# Side-chain substitutions in a minibinder against glycine–tRNA ligase

Covering a surface that mixes exposed hydrocarbon with charged groups requires burying the former without stranding the latter. This site on a PVC-group glycine–tRNA ligase posed that problem, with leucines and valines lying among arginines and acidic residues. The starting binder had 74 residues and three helices. All structures and binding effects described here were predicted by computation, not measured.

Target sequence: MIEPSVGVDRTLLAALCAAYDEDEIEGEKRVVLHLNPRIAPVRAAVFPLVKNKPELVDLSDQLYRKLKRRWNVAYDASGAIGRRYRRMDEVGTPYCITVDFDSLESGTFTVRDRDTTTQTRMNETEILAFLSEKIDG

Starting binder: DIKIFYKYFKKFIKFFKKFPKFKKKKDDKFGSKYYKATYRLLQLFRKLKKENGIDFKNPDDIDELYKSLEKFAR

Each design was compared with the parent sequence, meaning the best found up to that point. All substitutions were in the binder.

## Pro20Ser and Lys23Met

Neither Pro20 nor Lys23, in helix 1, touched the target consistently. Replacing both was predicted to stabilize the complex, and the design became the parent sequence. Ser20 grazed target Ile39, Pro41, Arg43 and Asn72, while the backbones of binder Met23 and Phe19 hydrogen-bonded to that asparagine. Removing proline may have let the helix settle, although neither substitution was tested alone.

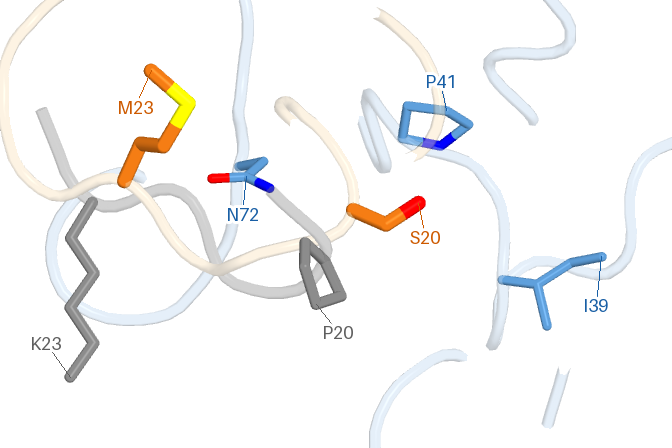
Pro20Ser and Lys23Met near target Ile39, Pro41 and Asn72, with old side chains gray, new ones orange and target residues blue. The close-ups each come from a single predicted structure, whose polar contacts are dashed; some don't hold up in repeat predictions, and the text doesn't count them.

## Ser20Ala and Lys33Leu

Ser20 only brushed the target, and Lys33 in helix 2 had no stable partner. This design came out far behind in the prediction. Neither new residue made a lasting contact, but losing serine's light touch hardly explained so large an effect.

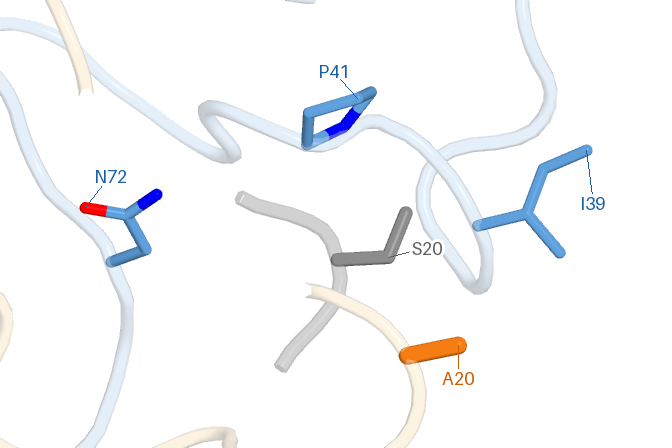
Ser20Ala beside target Ile39, Pro41 and Asn72.

## Phe45Met

Phe45 in helix 2 lay against target Leu16, Cys17 and Tyr20. The predicted effect was positive, and methionine was carried forward. It kept the same partners, while binder Phe16 regained contact with target Leu35 and Ile39. A flexible nonpolar chain perhaps allowed closer seating than a rigid ring.

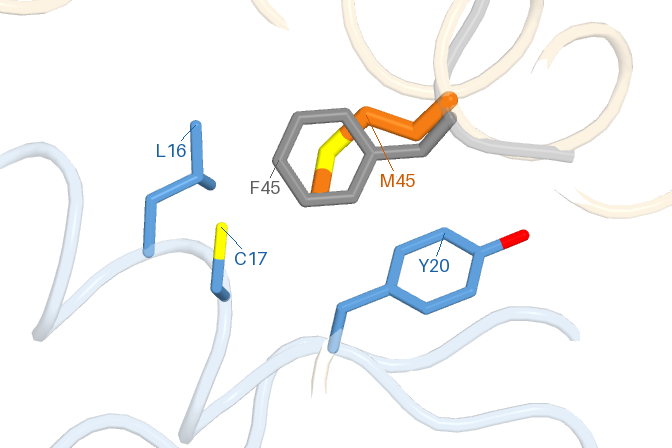
Phe45Met with target Leu16, Cys17 and Tyr20.

## Lys49Arg

Lys49 in helix 2 just reached target Glu22. Arginine left predicted stability essentially unchanged and was not retained. It formed a salt bridge with Glu22, but binder Glu70 lost a hydrogen bond to the backbone of target Val8, possibly offsetting the gain.

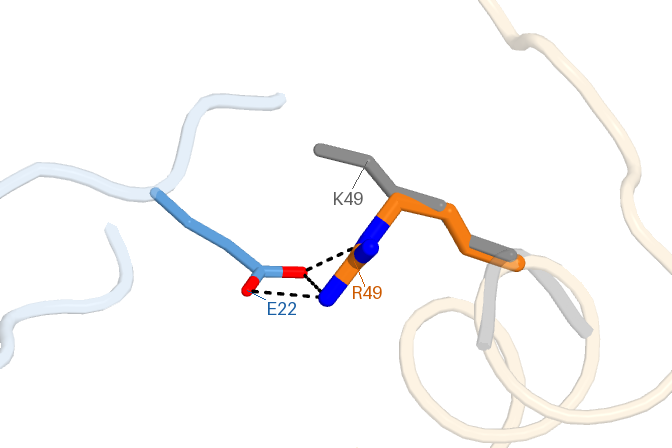
Lys49Arg beside target Glu22.

## Tyr34Lys

Tyr34 in helix 2 covered target Pro41, Val42 and Val91 and hydrogen-bonded to the Val91 backbone. Lysine was predicted to destabilize the complex. It held none of these contacts, presumably because a charged, flexible chain suited this nonpolar patch poorly.

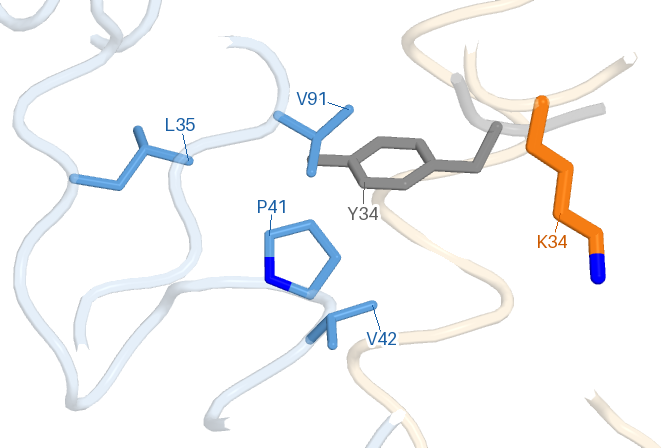
Tyr34Lys with target Leu35, Pro41, Val42 and Val91.

## Leu42Thr

Leu42 in helix 2 contacted target Tyr20, Val31, Leu33 and Glu90. The predicted effect was roughly neutral, so leucine stayed. Threonine reached only target Leu33, but new contacts from binder Phe15 and Phe30 to target Pro41 may have compensated.

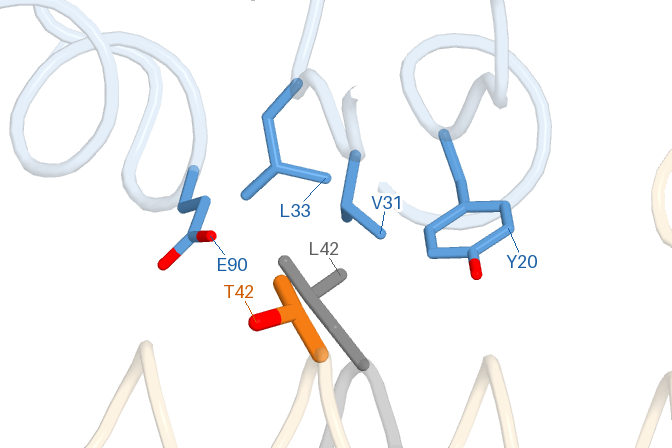
Leu42Thr among target Tyr20, Val31, Leu33 and Glu90.

## Phe12Asn and Phe16Asn

In helix 1, Phe12 rested on target Leu16, and Phe16 on target Leu12, Leu35, Ile39 and Pro41. The pair was predicted to destabilize the complex severely. Asn12 lost contact and Asn16 merely skimmed target Leu12 and Pro41, suggesting that small amides left the hydrophobic surface uncovered.

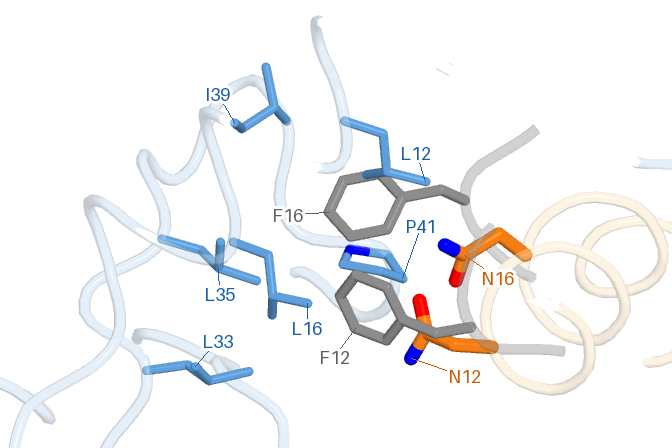
Phe12Asn and Phe16Asn near target Leu12, Leu16, Ile39 and Pro41.

## Phe16Tyr, Gly31Gln and Tyr35Phe

Phe16 occupied the patch around target Ile39. In helix 2, Gly31 had no steady partner, while Tyr35 touched target Arg87, Glu90 and Val91, hydrogen-bonding to the glutamate. The design came out ahead in the prediction and became the parent sequence.

The binder shifted on the target. Tyr16 kept most of the old packing and added a hydrogen bond to the target Ile39 backbone. Gln31 lay against target Val42 and Ala74 and hydrogen-bonded to Asn72 and the Val73 backbone. Phe35 nestled among target Val42, Ala74, Met88 and Val91. Pairing nonpolar burial with backbone hydrogen bonds plausibly helped, though no single substitution could be credited.

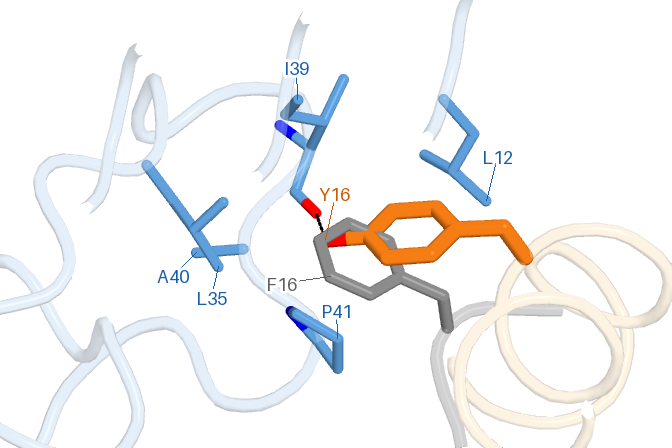
Phe16Tyr with target Leu12, Leu35, Ile39, Ala40 and Pro41.

## Lys26Phe

Lys26, in the loop after helix 1, lay along target Lys68, Arg70 and Trp71, its backbone hydrogen-bonding to Lys68. The predicted effect was negative. Phe26 instead met target Pro41, Val42 and Asn72, while binder Met23 lost contact with Pro41 and Asn72. The ring seemed to displace useful packing rather than add to it.

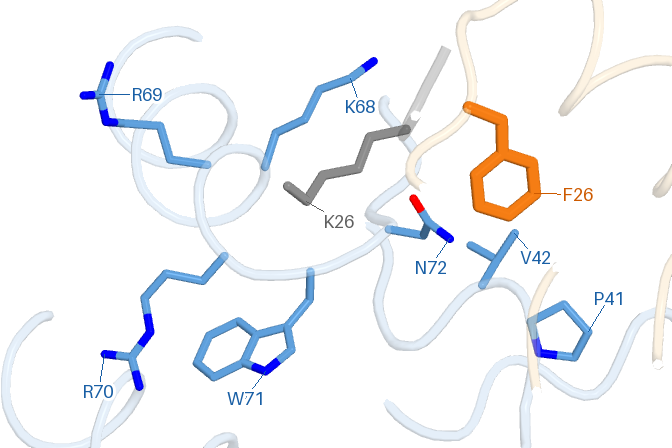
Lys26Phe with target Pro41, Val42, Lys68, Arg70, Trp71 and Asn72.

## Phe22Ile, Lys26Phe and Thr38Ala

Phe22 in helix 1 grazed target Asn72, Lys26 held the stretch around target Lys68, and Thr38 in helix 2 touched target Val91. In the prediction, this combination came out behind. Ile22 made no stable contact, Ala38 kept its partner, and Phe26 reached only target Trp71 and Asn72. The loss of binder Tyr16's hydrogen bond may also have contributed.

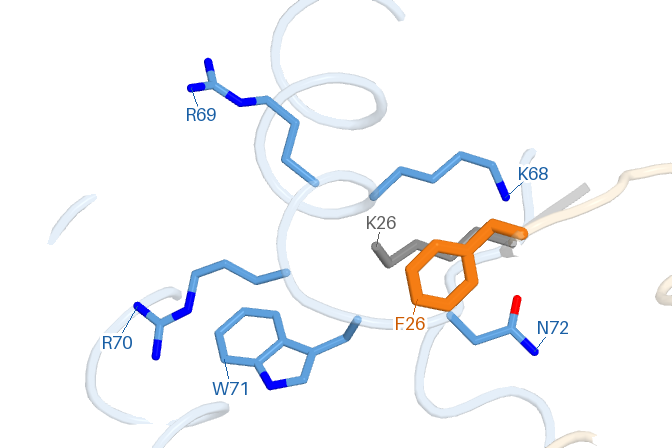
Lys26Phe near target Lys68, Arg70, Trp71 and Asn72.

## Phe9Ile, Tyr16Leu and Thr38Val

Phe9 in helix 1 spanned target Leu12, Leu13 and Leu16, Tyr16 bonded to the target Ile39 backbone, and Thr38 touched target Val91. The predicted effect was strongly negative. Ile9 traded target Leu12 for Val8, Val38 kept its partner, and the new leucine retained only target Pro41. Hydrophobicity alone apparently could not replace the rings' reach and tyrosine's hydroxyl.

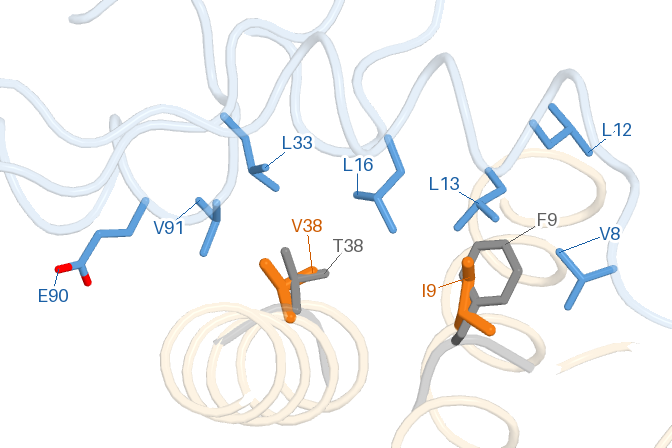
Phe9Ile and Thr38Val with target Val8, Leu12, Leu13, Leu16 and Val91.

## Phe5Tyr, Phe9Trp and Lys26Glu

Phe5 in helix 1 rested on target Leu13, Phe9 on the three target leucines, and Lys26 on the Lys68 stretch. Together the substitutions were predicted to destabilize the complex. Trp9 kept all its partners, but Tyr5 loosened and Glu26 disengaged despite the nearby positive charges. Those losses offered a likely, though unisolated, cause.

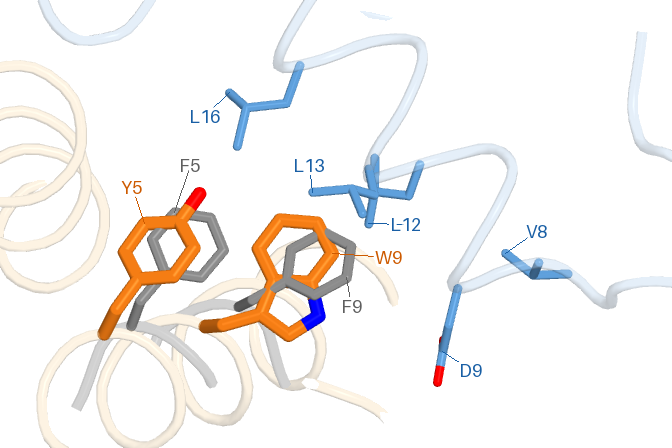
Phe5Tyr and Phe9Trp near target Leu12, Leu13 and Leu16.

## Lys26Phe and Lys50Arg

Lys26 tied the loop to target Lys68, whereas Lys50 in helix 2 had no regular contact. The design came out behind in the prediction. Arg50 found no partner, and Phe26 again moved to target Pro41 and Asn72 at the apparent expense of binder Met23.

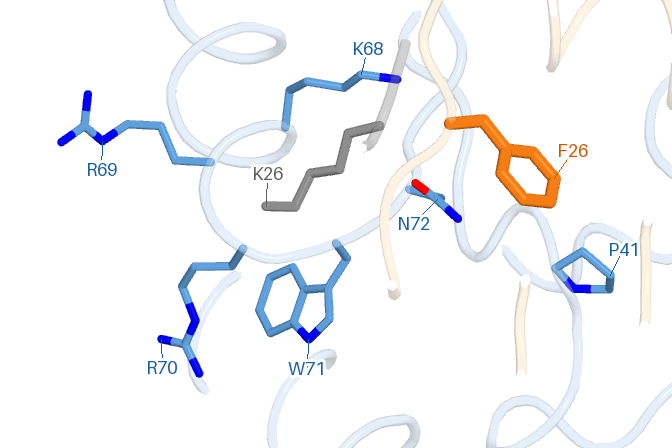
Lys26Phe with target Pro41, Lys68, Arg70, Trp71 and Asn72.

## Phe9Met

Phe9 bridged target Leu12, Leu13 and Leu16. Here methionine had a negative predicted effect. It touched only target Leu13, and binder Met45 and Leu65 also lost contacts. Unlike position 45, this position seemed to need a broad ring.

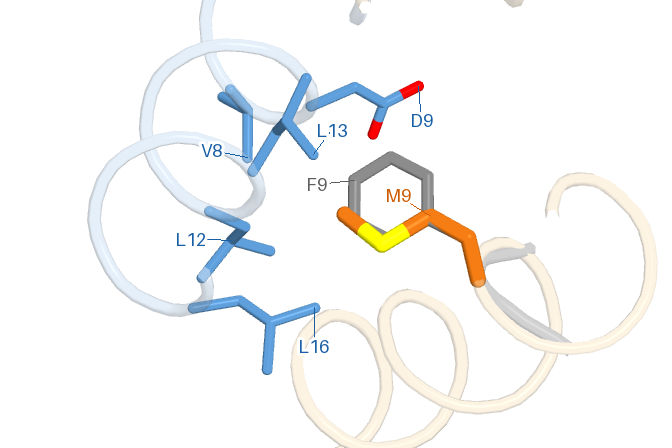
Phe9Met beside target Leu12, Leu13 and Leu16.

## Phe9Ala, Gln31Tyr and Tyr39Arg

Phe9 covered the target leucines, Gln31 bonded to target Asn72 and Val73, and Tyr39 in helix 2 lay on target Arg87, Glu90 and Val91. A large destabilization was predicted. Ala9 lost contact, Tyr31 kept only the bond to the Val73 backbone, and Arg39 made only a salt bridge to Glu90. That ion pair probably could not repay so much lost packing.

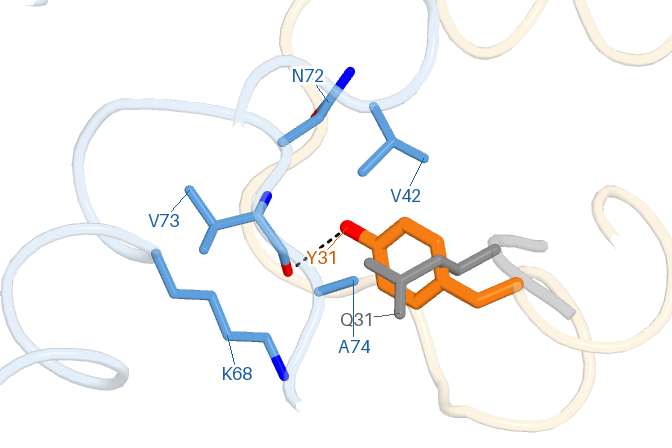
Gln31Tyr with target Val42, Asn72, Val73 and Ala74.

## Tyr16Asn, Ile62Met and Asp63Tyr

Tyr16 contacted target Leu12, Ile39 and Pro41. In helix 3, Ile62 touched target Cys17 and Asp63 paired with target Arg10. The prediction put this design far behind. Met62 kept its partner, but Tyr63 lost the salt bridge, and Asn16 packed only against target Leu12. Asn16 still bonded to the Ile39 backbone, hinting that this bond could not substitute for the ring.

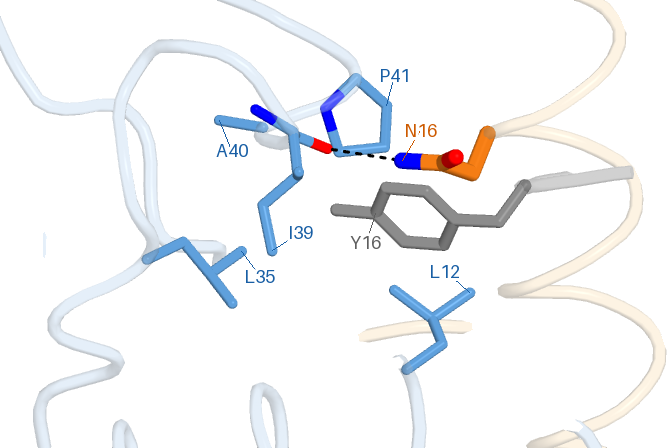
Tyr16Asn with target Leu12, Ile39 and Pro41.

## Lys26Thr, Phe35Met and Thr38Glu

Lys26 held the target Lys68 stretch, Phe35 sat in the patch around target Met88, and Thr38 touched target Val91. The predicted effect was large and negative. Thr26 switched to a hydrogen bond with target Asn72, Met35 kept its partners, and Glu38 lay against target Leu33 and Val91. Placing a carboxylate on nonpolar surface may have compounded the loss of the loop's contacts.

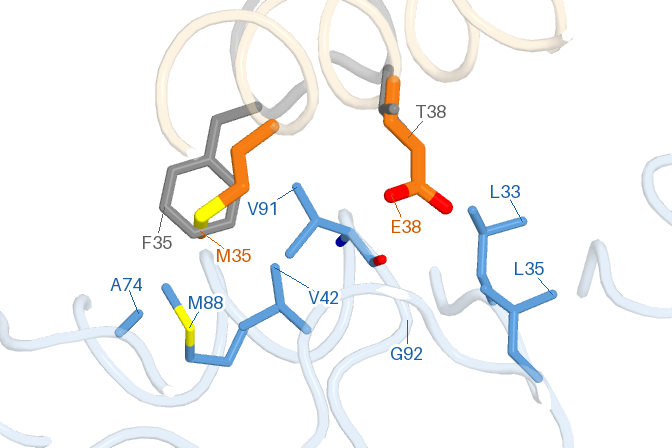
Phe35Met and Thr38Glu among target Leu33, Val42, Ala74, Met88 and Val91.

## Phe19Tyr, Phe56Leu and Asp63Glu

Phe19 in helix 1 covered target Ile39, Ala40 and Pro41, loop residue Phe56 touched target Cys17 and Tyr20, and Asp63 paired with target Arg10. These substitutions were predicted to destabilize the complex. Leu56 and Glu63 preserved their partners, while Tyr19 left Ile39 and Ala40 to hydrogen-bond with target Arg43, possibly a poor exchange.

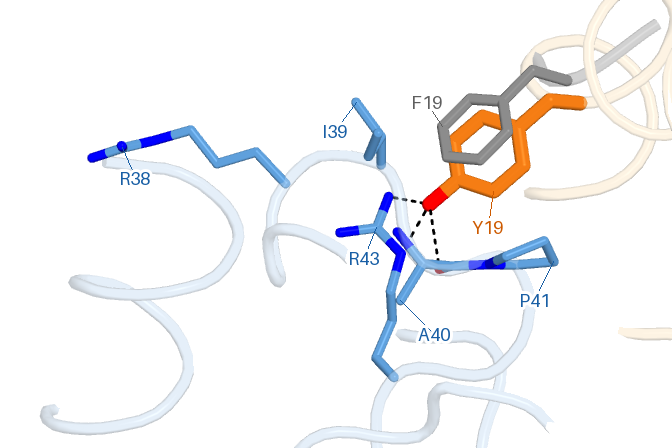
Phe19Tyr near target Ile39, Ala40, Pro41 and Arg43.

## What the predictions favored

The best design carried Phe16Tyr, Pro20Ser, Lys23Met, Gly31Gln, Tyr35Phe and Phe45Met. It came out far ahead of the starting binder in the prediction, with a confidently modelled interface.

Final binder: DIKIFYKYFKKFIKFYKKFSKFMKKKDDKFQSKYFKATYRLLQLMRKLKKENGIDFKNPDDIDELYKSLEKFAR

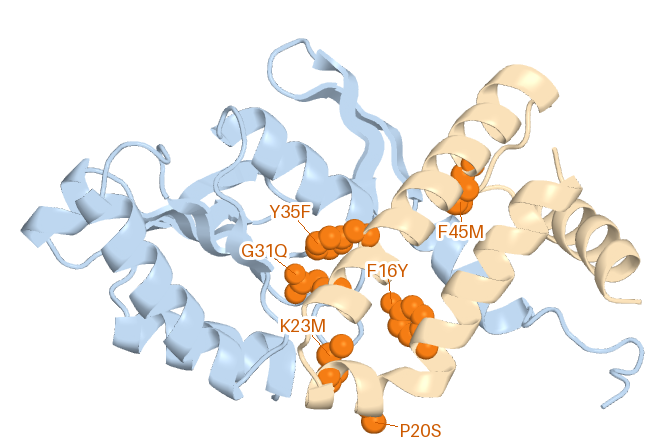
The final complex, with the target pale blue, the binder pale orange and side chains that differ from the start as orange spheres.

The predictions favored aromatic coverage of the target's nonpolar surface: binder Phe9 across its leucines, Tyr16 and Phe19 at its Ile39–Pro41 loop, and Tyr34, Phe35 and Tyr39 around its Val91. Flexible methionine suited position 45. The favored design also placed hydrogen bonds beside this packing, from Tyr16, Gln31, Tyr34 and Tyr39 to the target backbone, and kept Lys26 in the binder loop. Support was most direct at positions 9, 26, 34 and 45, which were varied singly, while positions 42 and 49 tolerated the replacements tried.

The predictions argued against shrinking the helix 1 aromatics, putting charges on nonpolar patches, replacing Lys26, or giving up broad packing for a lone polar interaction.